# Editing a minibinder against ribosomal protein bL21

The target is large ribosomal subunit protein bL21 from an Omnitrophica bacterium.

Target sequence: MFAVIELGGLQFKVSEGETIAANRLDYTPGQKITVEKVLLFSDGQEVKVGQPYLKDVEVKAEVVAHTRAPKVIAFKYRKRKDSAKTIGHRQDLTTIKIEKIAA

Starting binder sequence: SESEYEGLSAAEKYRVGLRLAREVVRLENIGERLGLPASFFRKVDRALRVAIALAEEPAAKYLAEYRRIVEEMREDVRRAQ

Computed backbone of the complex, before any changes:
Amino acid sequence: MFAVIELGGLQFKVSEGETIAANRLDYTPGQKITVEKVLLFSDGQEVKVGQPYLKDVEVKAEVVAHTRAPKVIAFKYRKRKDSAKTIGHRQDLTTIKIEKIAA
Amino acid sequence: SESEYEGLSAAEKYRVGLRLAREVVRLENIGERLGLPASFFRKVDRALRVAIALAEEPAAKYLAEYRRIVEEMREDVRRAQ
């Protein structure tokens, strides 16, 4: 049994008890949420696909934490100009635990 | 075929996408029973995303991608049997 959900502009294939890391969402850690954008559900035999979202499938989750991805380092071509810049980007993330998938 | 697909109504295209998603789930279940490696389940994930795309934005370009992925999955299953 699984669902495909959309959170923070990304899709996740999830089962009950799974933890995912989405782009930062405006929720408080410990908050219980119901996922609004459910794209697909399967119980292993039947499949439902949304147009674009399923309204009869409920995915409940808990916000675990806000965190940041490991630093991504990109070098610009600048050594010949007496400078070296390390361009760091760390994506802000929200960790979500999937508690229940009910069709 | 892709040209036959392009001539379908939106409702018919949705039913195609649903049928294609069901096939991916069927193959996933077989792969789980056979203990196939993670590479097979990455193909499952890709094929599901393509089938969802077909249901949401019915476009023939996704049919070719779907067929290629699913043929690879079927080969993986055959080799394990």
């Amino acid at each position: 049994m699984f669902a495909v959900i959309e959170l923070g502009g990304l899709q996740f294939k999830v089962s009950e008890g799974e933890t995912i890391a989405a782009n930062r969402l405006d929720y408080t850690p410990g908050q219980k949420i119901t996922v609004e954008k459910v794209l697909l559900f399967s119980d292993g035999q039947e499949v439902k696909v949304g147009q674009p979202y399923l309204k009869d499938v409920e995915v409940k989750a808990e916000v675990v934490a806000h965190t940041r991805a490991p630093k991504v380092i990109a070098f610009k071509y600048r050594k010949r100009k007496d400078s070296a810049k390390t361009i760091g980007h760390r994506q802000d993330l929200t960790t979500i635990k999937i508690e229940k998938i009910a069709a | 075929s892709e040209s036959e697909y392009e001539g379908l109504s939106a409702a018919e295209k949705y039913r195609v996408g649903l049928r294609l998603a069901r096939e991916v789930v069927r193959l996933e279940n077989i792969g789980e029973r056979l203990g196939l490696p993670a590479s097979f389940f990455r193909k499952v994930d890709r094929a599901l995303r393509v089938a969802i795309a077909l249901a949401e934005e019915p476009a023939a370009k996704y049919l070719a991608e779907y067929r290629r992925i699913v043929e690879e999955m079927r080969e993986d299953v055959r080799r394990a049997q």

All structures and outcomes here are a model's predictions, unverified by experiment.

## Round 1

Problem: The binder gets isoleucine in place of both Leu18, which rests on the target's Val47 and Val49, and Ala59, a loop residue with no steady contact. Is a colleague right to expect poorer binding than the starting design's?

Solution: No, predicted binding is stronger, and this becomes the running best. Ile18 keeps only Val49, Ile59 makes no steady contact, and the binder's Glu56 eases off the target's Pro52. These contacts do not explain the gain.

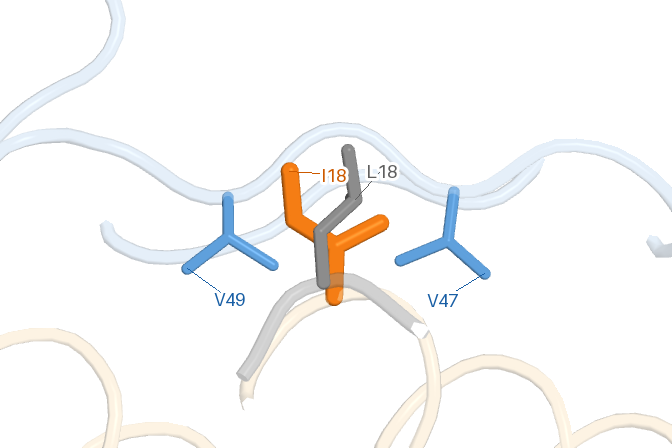
Isoleucine (orange) in place of Leu18 (gray), with the target's Val47 and Val49 (blue). Each close-up shows one of several predicted models, with close polar atoms joined by dashes; the text counts only contacts that most of the models share.

## Round 2

Problem: This round puts tryptophan in place of Arg22, tyrosine in place of Val25 and leucine in place of Glu28. Arg22 lies against the target's Val47, Val25 against Phe2, Gly44 and Val47, and Glu28 forms a salt bridge with Lys13. Would you predict a stronger or weaker binder?

Solution: Much weaker, with no reliable placement on the target, so the edits are dropped. Two large rings may crowd the interface, and leucine cannot pair with lysine's charge.

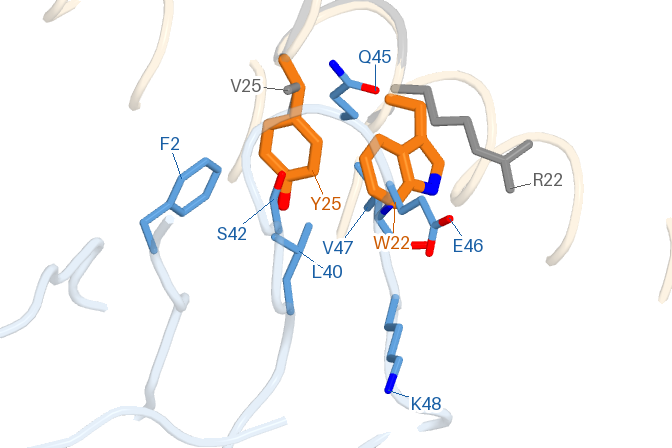
Tyr25 and Trp22, laid onto the earlier pose, near the target's Phe2, Glu46 and Val47.

## Round 3

Problem: The edits are threonine in place of Val25, which sits against the target's Phe2, Gly44 and Val47, and methionine in place of Asn29, which hydrogen-bonds to Gly44's backbone. Determine whether predicted binding rises.

Solution: No, it falls steeply, and the model finds no convincing complex. Threonine brings a hydroxyl to a greasy patch, and methionine lacks asparagine's amide; either could be responsible. Neither is kept.

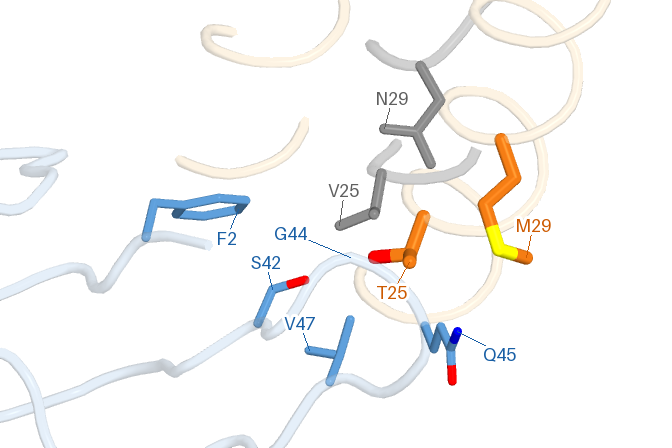
Thr25 and Met29 with the target's Phe2, Gly44 and Val47.

## Round 4

Problem: The binder takes asparagine in place of Asp45, which grazes the target's Lys13, and arginine in place of Glu56, which grazes Pro52. Does this reduce its predicted hold?

Solution: No, the modelled hold becomes firmer, giving a new running best. Arg56 lies against the target's Val49 and Pro52 and hydrogen-bonds to Pro52's backbone. Asn45 still only brushes Lys13, and the binder's Val25 slips off Val47. Arginine's reach may help, as may shedding two negative charges.

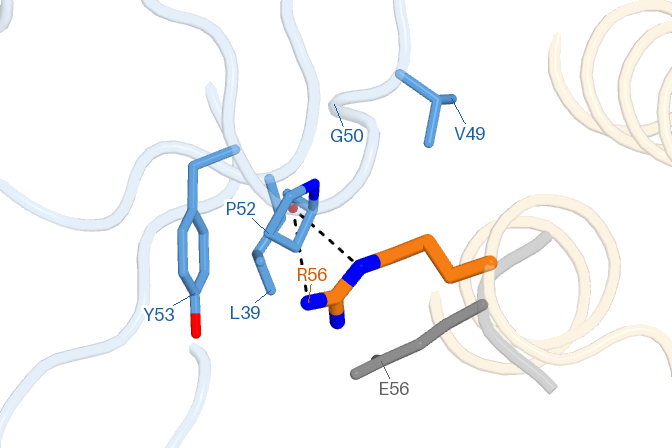
Arginine in place of Glu56, with the target's Val49 and Pro52.

## Round 5

Problem: Here methionine goes in place of Tyr14, isoleucine in place of Arg22 and tyrosine in place of Val25. Tyr14 touches the target's Val49 and Gln51, hydrogen-bonding to Val49's backbone. Arg22 now pairs with Glu46 while resting on Val47, and Val25 meets Phe2 and Gly44. Is the variant predicted to bind less or more avidly?

Solution: Far less avidly, with no dependable pose, so it is discarded. Tyr25 is shared with round 2, suggesting limited room there, though losing two polar partners could matter too.

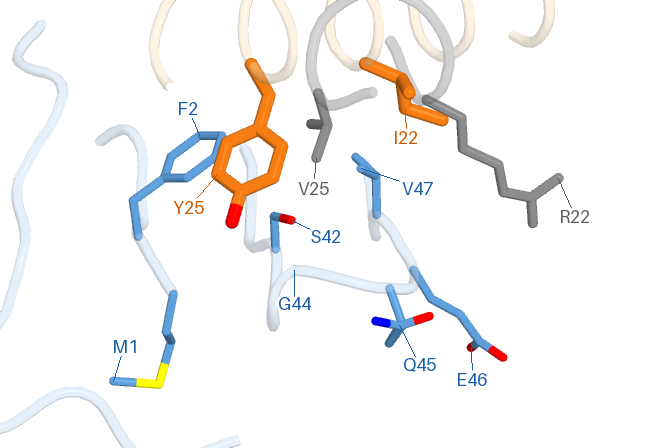
Tyr25 and Ile22 with the target's Phe2, Gly44, Glu46 and Val47.

## Round 6

Problem: Try arginine in place of Tyr14, lysine in place of Arg56 and leucine in place of Tyr66. Tyr14 engages the target's Val49 and Gln51, Arg56 engages Val49 and Pro52, and Tyr66 has no steady contact. Is a colleague right to expect poorer binding?

Solution: No, predicted binding strengthens, and all three edits enter the running best. Arg14 lies along the target's Gln51 and hydrogen-bonds to it, while the binder's Ala21 settles on Val47. Neither Lys56 nor Leu66 makes steady contact, so Arg56's contacts appear dispensable. The bond to Gln51 is a plausible contributor.

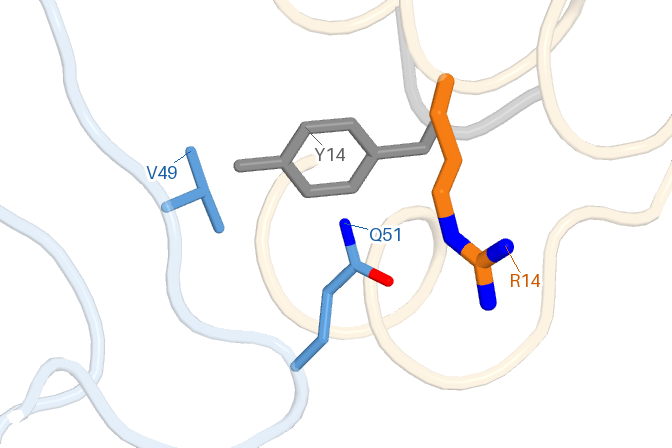
Arginine in place of Tyr14, with the target's Val49 and Gln51.

## Round 7

Problem: Suppose the binder has asparagine in place of Arg49, which skims the target's Gln11, and glycine in place of Ala55, which rests on Val49. Would you predict stronger or weaker binding?

Solution: Neither; it is comparable, and the running best stands. Asn49 hydrogen-bonds to Gln11, while Gly55 only brushes Val49, Gly50 and Gln51. The binder's Leu48 gains the target's Leu40 and Lys56 gains Pro52, but Ile18 loses Val49. Gains and losses may cancel.

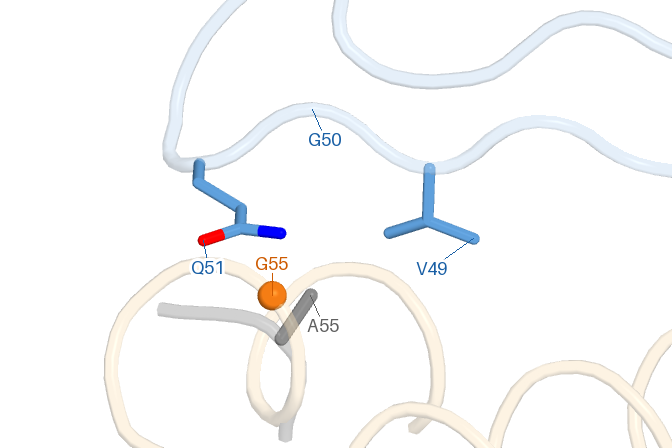
Glycine in place of Ala55, with the target's Val49, Gly50 and Gln51.

## Round 8

Problem: The edits are glutamine in place of Arg14, hydrogen-bonded to the target's Gln51, and leucine in place of Arg22, which pairs with Glu46 and leans on Val47. Determine whether predicted binding rises.

Solution: No, it falls, and both edits are dropped. Gln14 still touches Gln51 and Leu22 touches Glu46 and Val47, but the hydrogen bond and salt bridge are gone. The binder's Ala21 also leaves Val47, while Leu48 gains Leu40. Contact alone seems a poor substitute for those polar pairings.

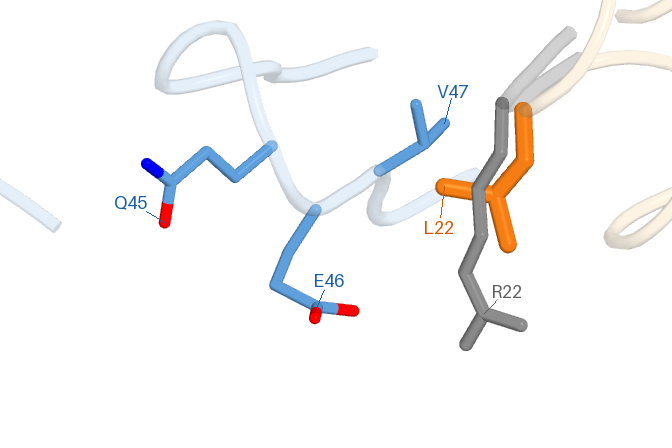
Leucine in place of Arg22, with the target's Gln45, Glu46 and Val47.

## Round 9

Problem: This variant has proline in place of Arg22, threonine in place of Arg49 and glycine in place of Ala55. The old residues respectively engage the target's Glu46 and Val47, skim Gln11, and rest on Val49. Does the predicted hold loosen?

Solution: Yes, the modelled hold is reduced, and the running best stays. Pro22 keeps Val47 but loses the salt bridge, and Thr49 and Gly55 make only glancing contact. The binder's Lys56 gains a salt bridge to the target's Glu6 and contact with Pro52. Proline, which disrupts helices, is the likeliest culprit, since Gly55 was tolerated in round 7.

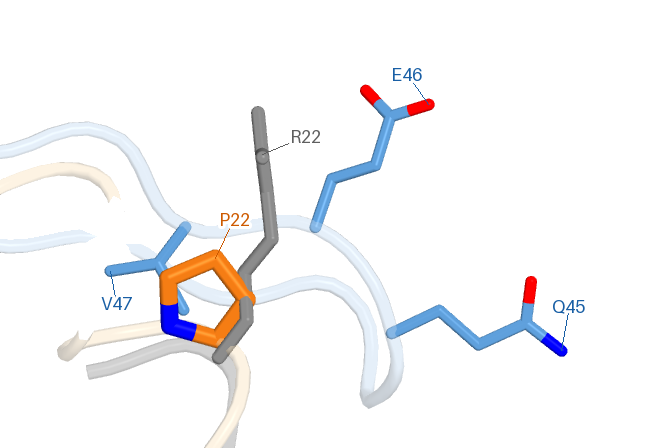
Proline in place of Arg22, with the target's Gln45, Glu46 and Val47.

## Round 10

Problem: Now glycine goes in place of Ala21, threonine in place of Arg49 and glutamine in place of Ala55. The alanines rest on the target's Val47 and Val49 respectively, and Arg49 skims Gln11. Is predicted binding less or more avid?

Solution: Much less avid, so nothing is kept. Gly21 hardly reaches Val47, and Thr49 only brushes Gln11. Gln55 still meets Val49, but the binder's Arg14 loses Gln51 entirely. The longer side chain at 55 may displace Arg14, and glycine may loosen its helix.

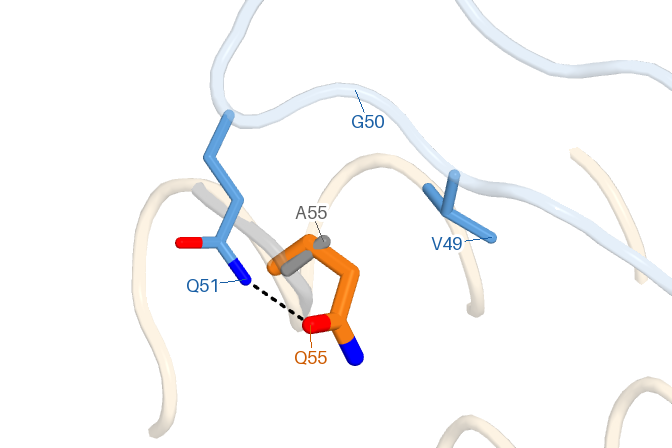
Glutamine in place of Ala55, with the target's Val49, Gly50 and Gln51.

## Round 11

Problem: Consider lysine in place of Arg22, glutamate in place of Leu48 and glutamine in place of Arg49. Arg22 engages the target's Glu46 and Val47, Leu48 lies on Phe2 and Lys13, and Arg49 skims Gln11. Is a colleague right to expect poorer binding?

Solution: Yes, predicted binding is far poorer, and the variant is set aside. Lys22 and Gln49 preserve the old contacts, though the binder's Ala21 loses Val47. Glu48 keeps both neighbours and even adds a salt bridge to Lys13. Burying its charge against Phe2 probably costs more than that bridge repays.

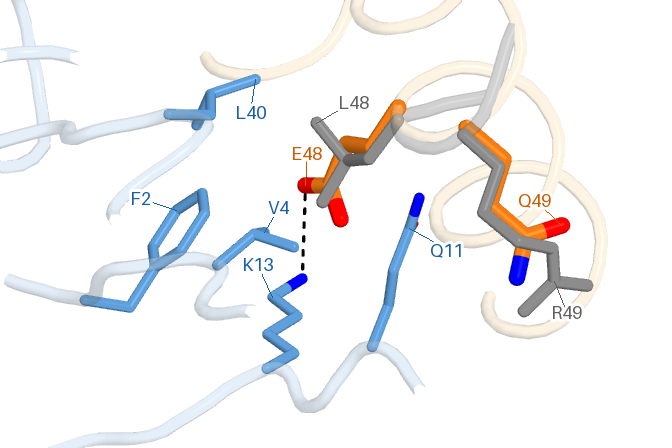
Glu48 and Gln49 with the target's Phe2, Gln11 and Lys13.

## Round 12

Problem: The binder receives serine in place of Ala21, alanine in place of Arg22 and tyrosine in place of Ala55. Ala21 touches the target's Val47, Arg22 touches Glu46 and Val47, and Ala55 touches Val49. Would you predict a stronger or weaker binder?

Solution: Much weaker, so the running best is unchanged. Ser21 keeps Val47, but Ala22 loses the salt bridge and only brushes Gln45 and Val47. Tyr55 covers Val49 and Gln51, while the binder's Arg14 loses Gln51. As in round 10, bulk at 55 may push Arg14 away.

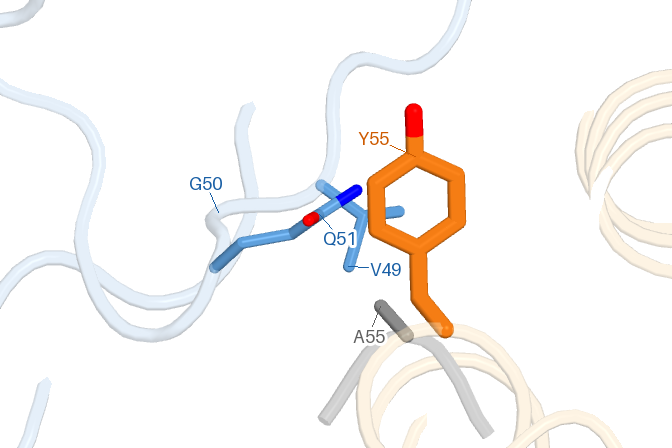
Tyrosine in place of Ala55, with the target's Val49, Gly50 and Gln51.

## Round 13

Problem: The edits are valine in place of Ile18, which rests on the target's Val49, and alanine in place of Val44, which grazes Lys13. Determine whether predicted binding rises.

Solution: No, it stays flat, and neither edit is adopted. Val18 still reaches Val49, and Ala44 has no steady contact. The binder's Asn45 gains a hydrogen bond to Lys13, while Arg22 leaves Val47. A smaller branched side chain seems sufficient at 18.

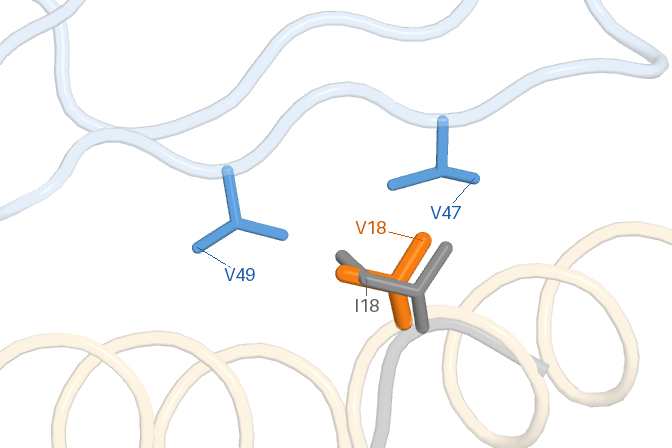
Valine in place of Ile18, with the target's Val47 and Val49.

## Round 14

Problem: This round puts tyrosine in place of Arg22, valine in place of Leu48 and methionine in place of Ile52. Arg22 engages the target's Glu46 and Val47, Leu48 covers Phe2 and Lys13, and Ile52 nestles among Val4, Leu39 and Leu40. Is the predicted hold reduced?

Solution: Yes, sharply; the model cannot settle on a pose, and the edits are dropped. Positions 48 and 52 remain hydrophobic, so shape may matter there, but tyrosine's inability to form the salt bridge could also explain it.

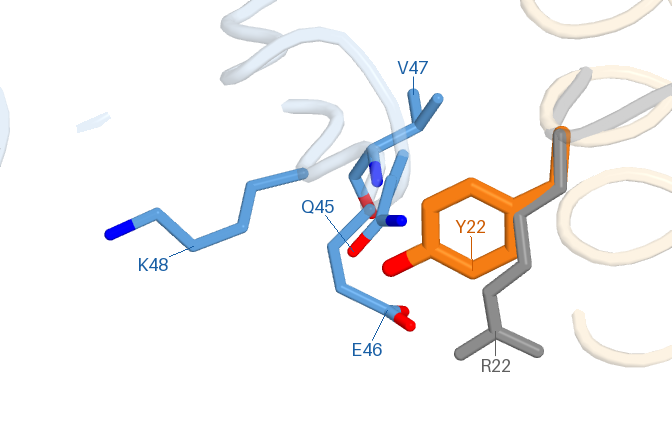
Tyr22, laid onto the earlier pose, near the target's Glu46 and Val47.

## Round 15

Problem: The variant carries threonine in place of Arg14, hydrogen-bonded to the target's Gln51, and aspartate in place of Glu28, paired with Lys13. Is it predicted to bind less or more avidly?

Solution: About equally, so the running best remains. Thr14 keeps a hydrogen bond to Gln51, Asp28 keeps the salt bridge, and the binder's Leu48 gains Leu40. Preserving these pairings seems to matter more than side-chain length.

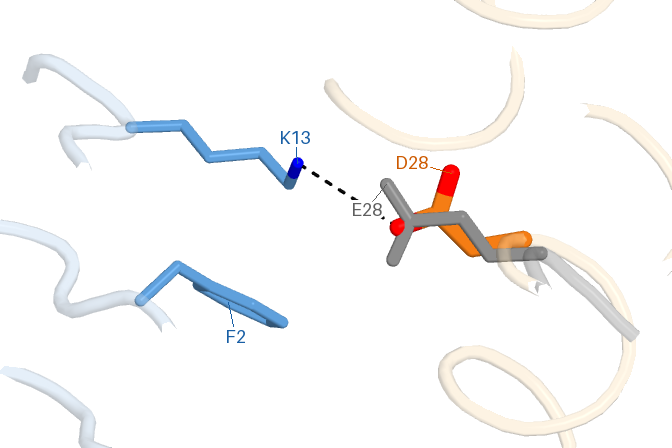
Aspartate in place of Glu28, with the target's Phe2 and Lys13.

## Round 16

Problem: Take leucine in place of Ile18, which rests on the target's Val49, and lysine in place of Gly35, a loop residue without steady contact. Is a colleague right to expect poorer binding?

Solution: No, predicted binding is comparable, and the edits are not kept. Leu18 switches to Val47, which the binder's Ala21 loses, and Lys35 makes no steady contact. Undoing the edit at 18 costs little here, which cautions against crediting Ile18 for round 1.

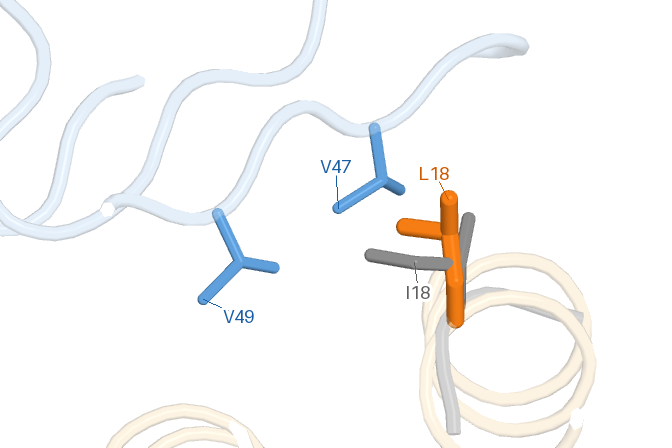
Leucine in place of Ile18, with the target's Val47 and Val49.

## Round 17

Problem: The binder gets alanine in place of Leu48, which covers the target's Phe2 and Lys13, and arginine in place of Ile52, which contacts Val4, Leu39 and Leu40. Would you predict stronger or weaker binding?

Solution: Far weaker, with no trustworthy pose, so both are rejected. Alanine probably leaves a gap over Phe2, while arginine brings a charge into a hydrophobic cluster.

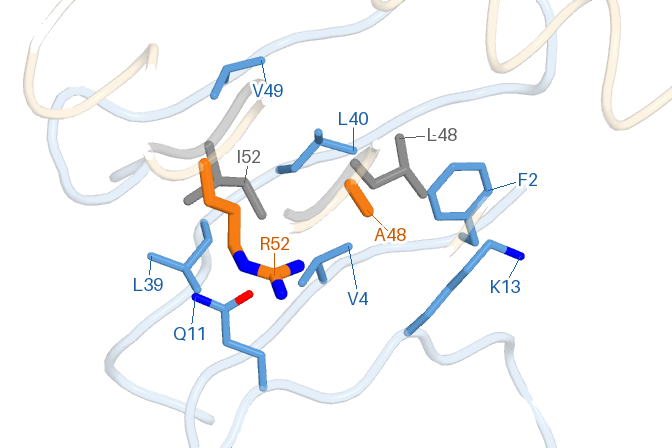
Arg52 and Ala48, laid onto the earlier pose, near the target's Phe2, Val4, Leu39 and Leu40.

## Round 18

Problem: The edits are serine in place of Glu28, paired with the target's Lys13, and aspartate in place of Ala55, which rests on Val49. Determine whether predicted binding rises.

Solution: No, it falls steeply, and neither is kept. Ser28 has no steady contact, Asp55 sits on Val49, and the binder's Ile18 loses that valine. The missing salt bridge and a charge against a hydrophobic side chain are both plausible causes.

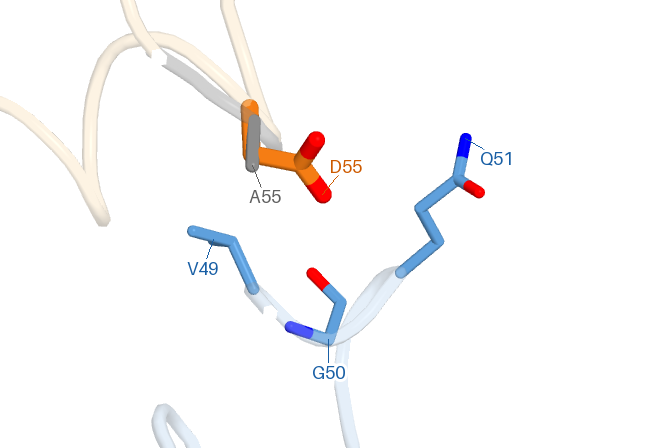
Aspartate in place of Ala55, with the target's Val49, Gly50 and Gln51.

## What the target wants

The overall best is the round 6 design, with a confidently modelled interface and far stronger predicted binding than the start. It carries Arg14, Ile18, Asn45, Lys56, Ile59 and Leu66.

Final binder sequence: SESEYEGLSAAEKRRVGIRLAREVVRLENIGERLGLPASFFRKVNRALRVAIALAKEPIAKYLAELRRIVEEMREDVRRAQ

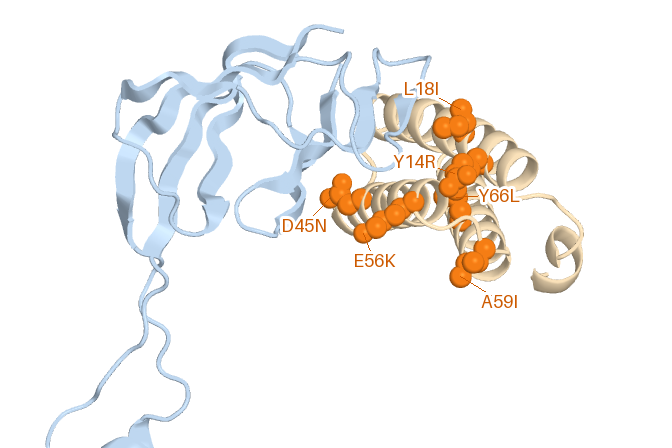
The final complex, target pale blue and binder pale orange, with side chains that differ from the start as orange spheres.

Edits always came in groups, so preferences at single positions are inferences. The predictions favor a hydrophobic centre on the binder's second and third helices: Val25 and Leu48 on the target's Phe2, and Ile52 against Val4, Leu39 and Leu40. Beside the target's Val47 and Val49, they favor alanine at binder positions 21 and 55 and isoleucine, valine or leucine at 18.

Around that centre, they favor polar partners: arginine or threonine at 14 for the target's Gln51, Arg22 for Glu46, glutamate or aspartate at 28 for Lys13, and Asn29 for Gly44's backbone. Binder positions 35, 44, 49 and 56 look more forgiving.

The predictions argue against charge at 48 or 52, bulk at 25, anything larger than alanine at 55, proline at 22, and giving up either salt bridge.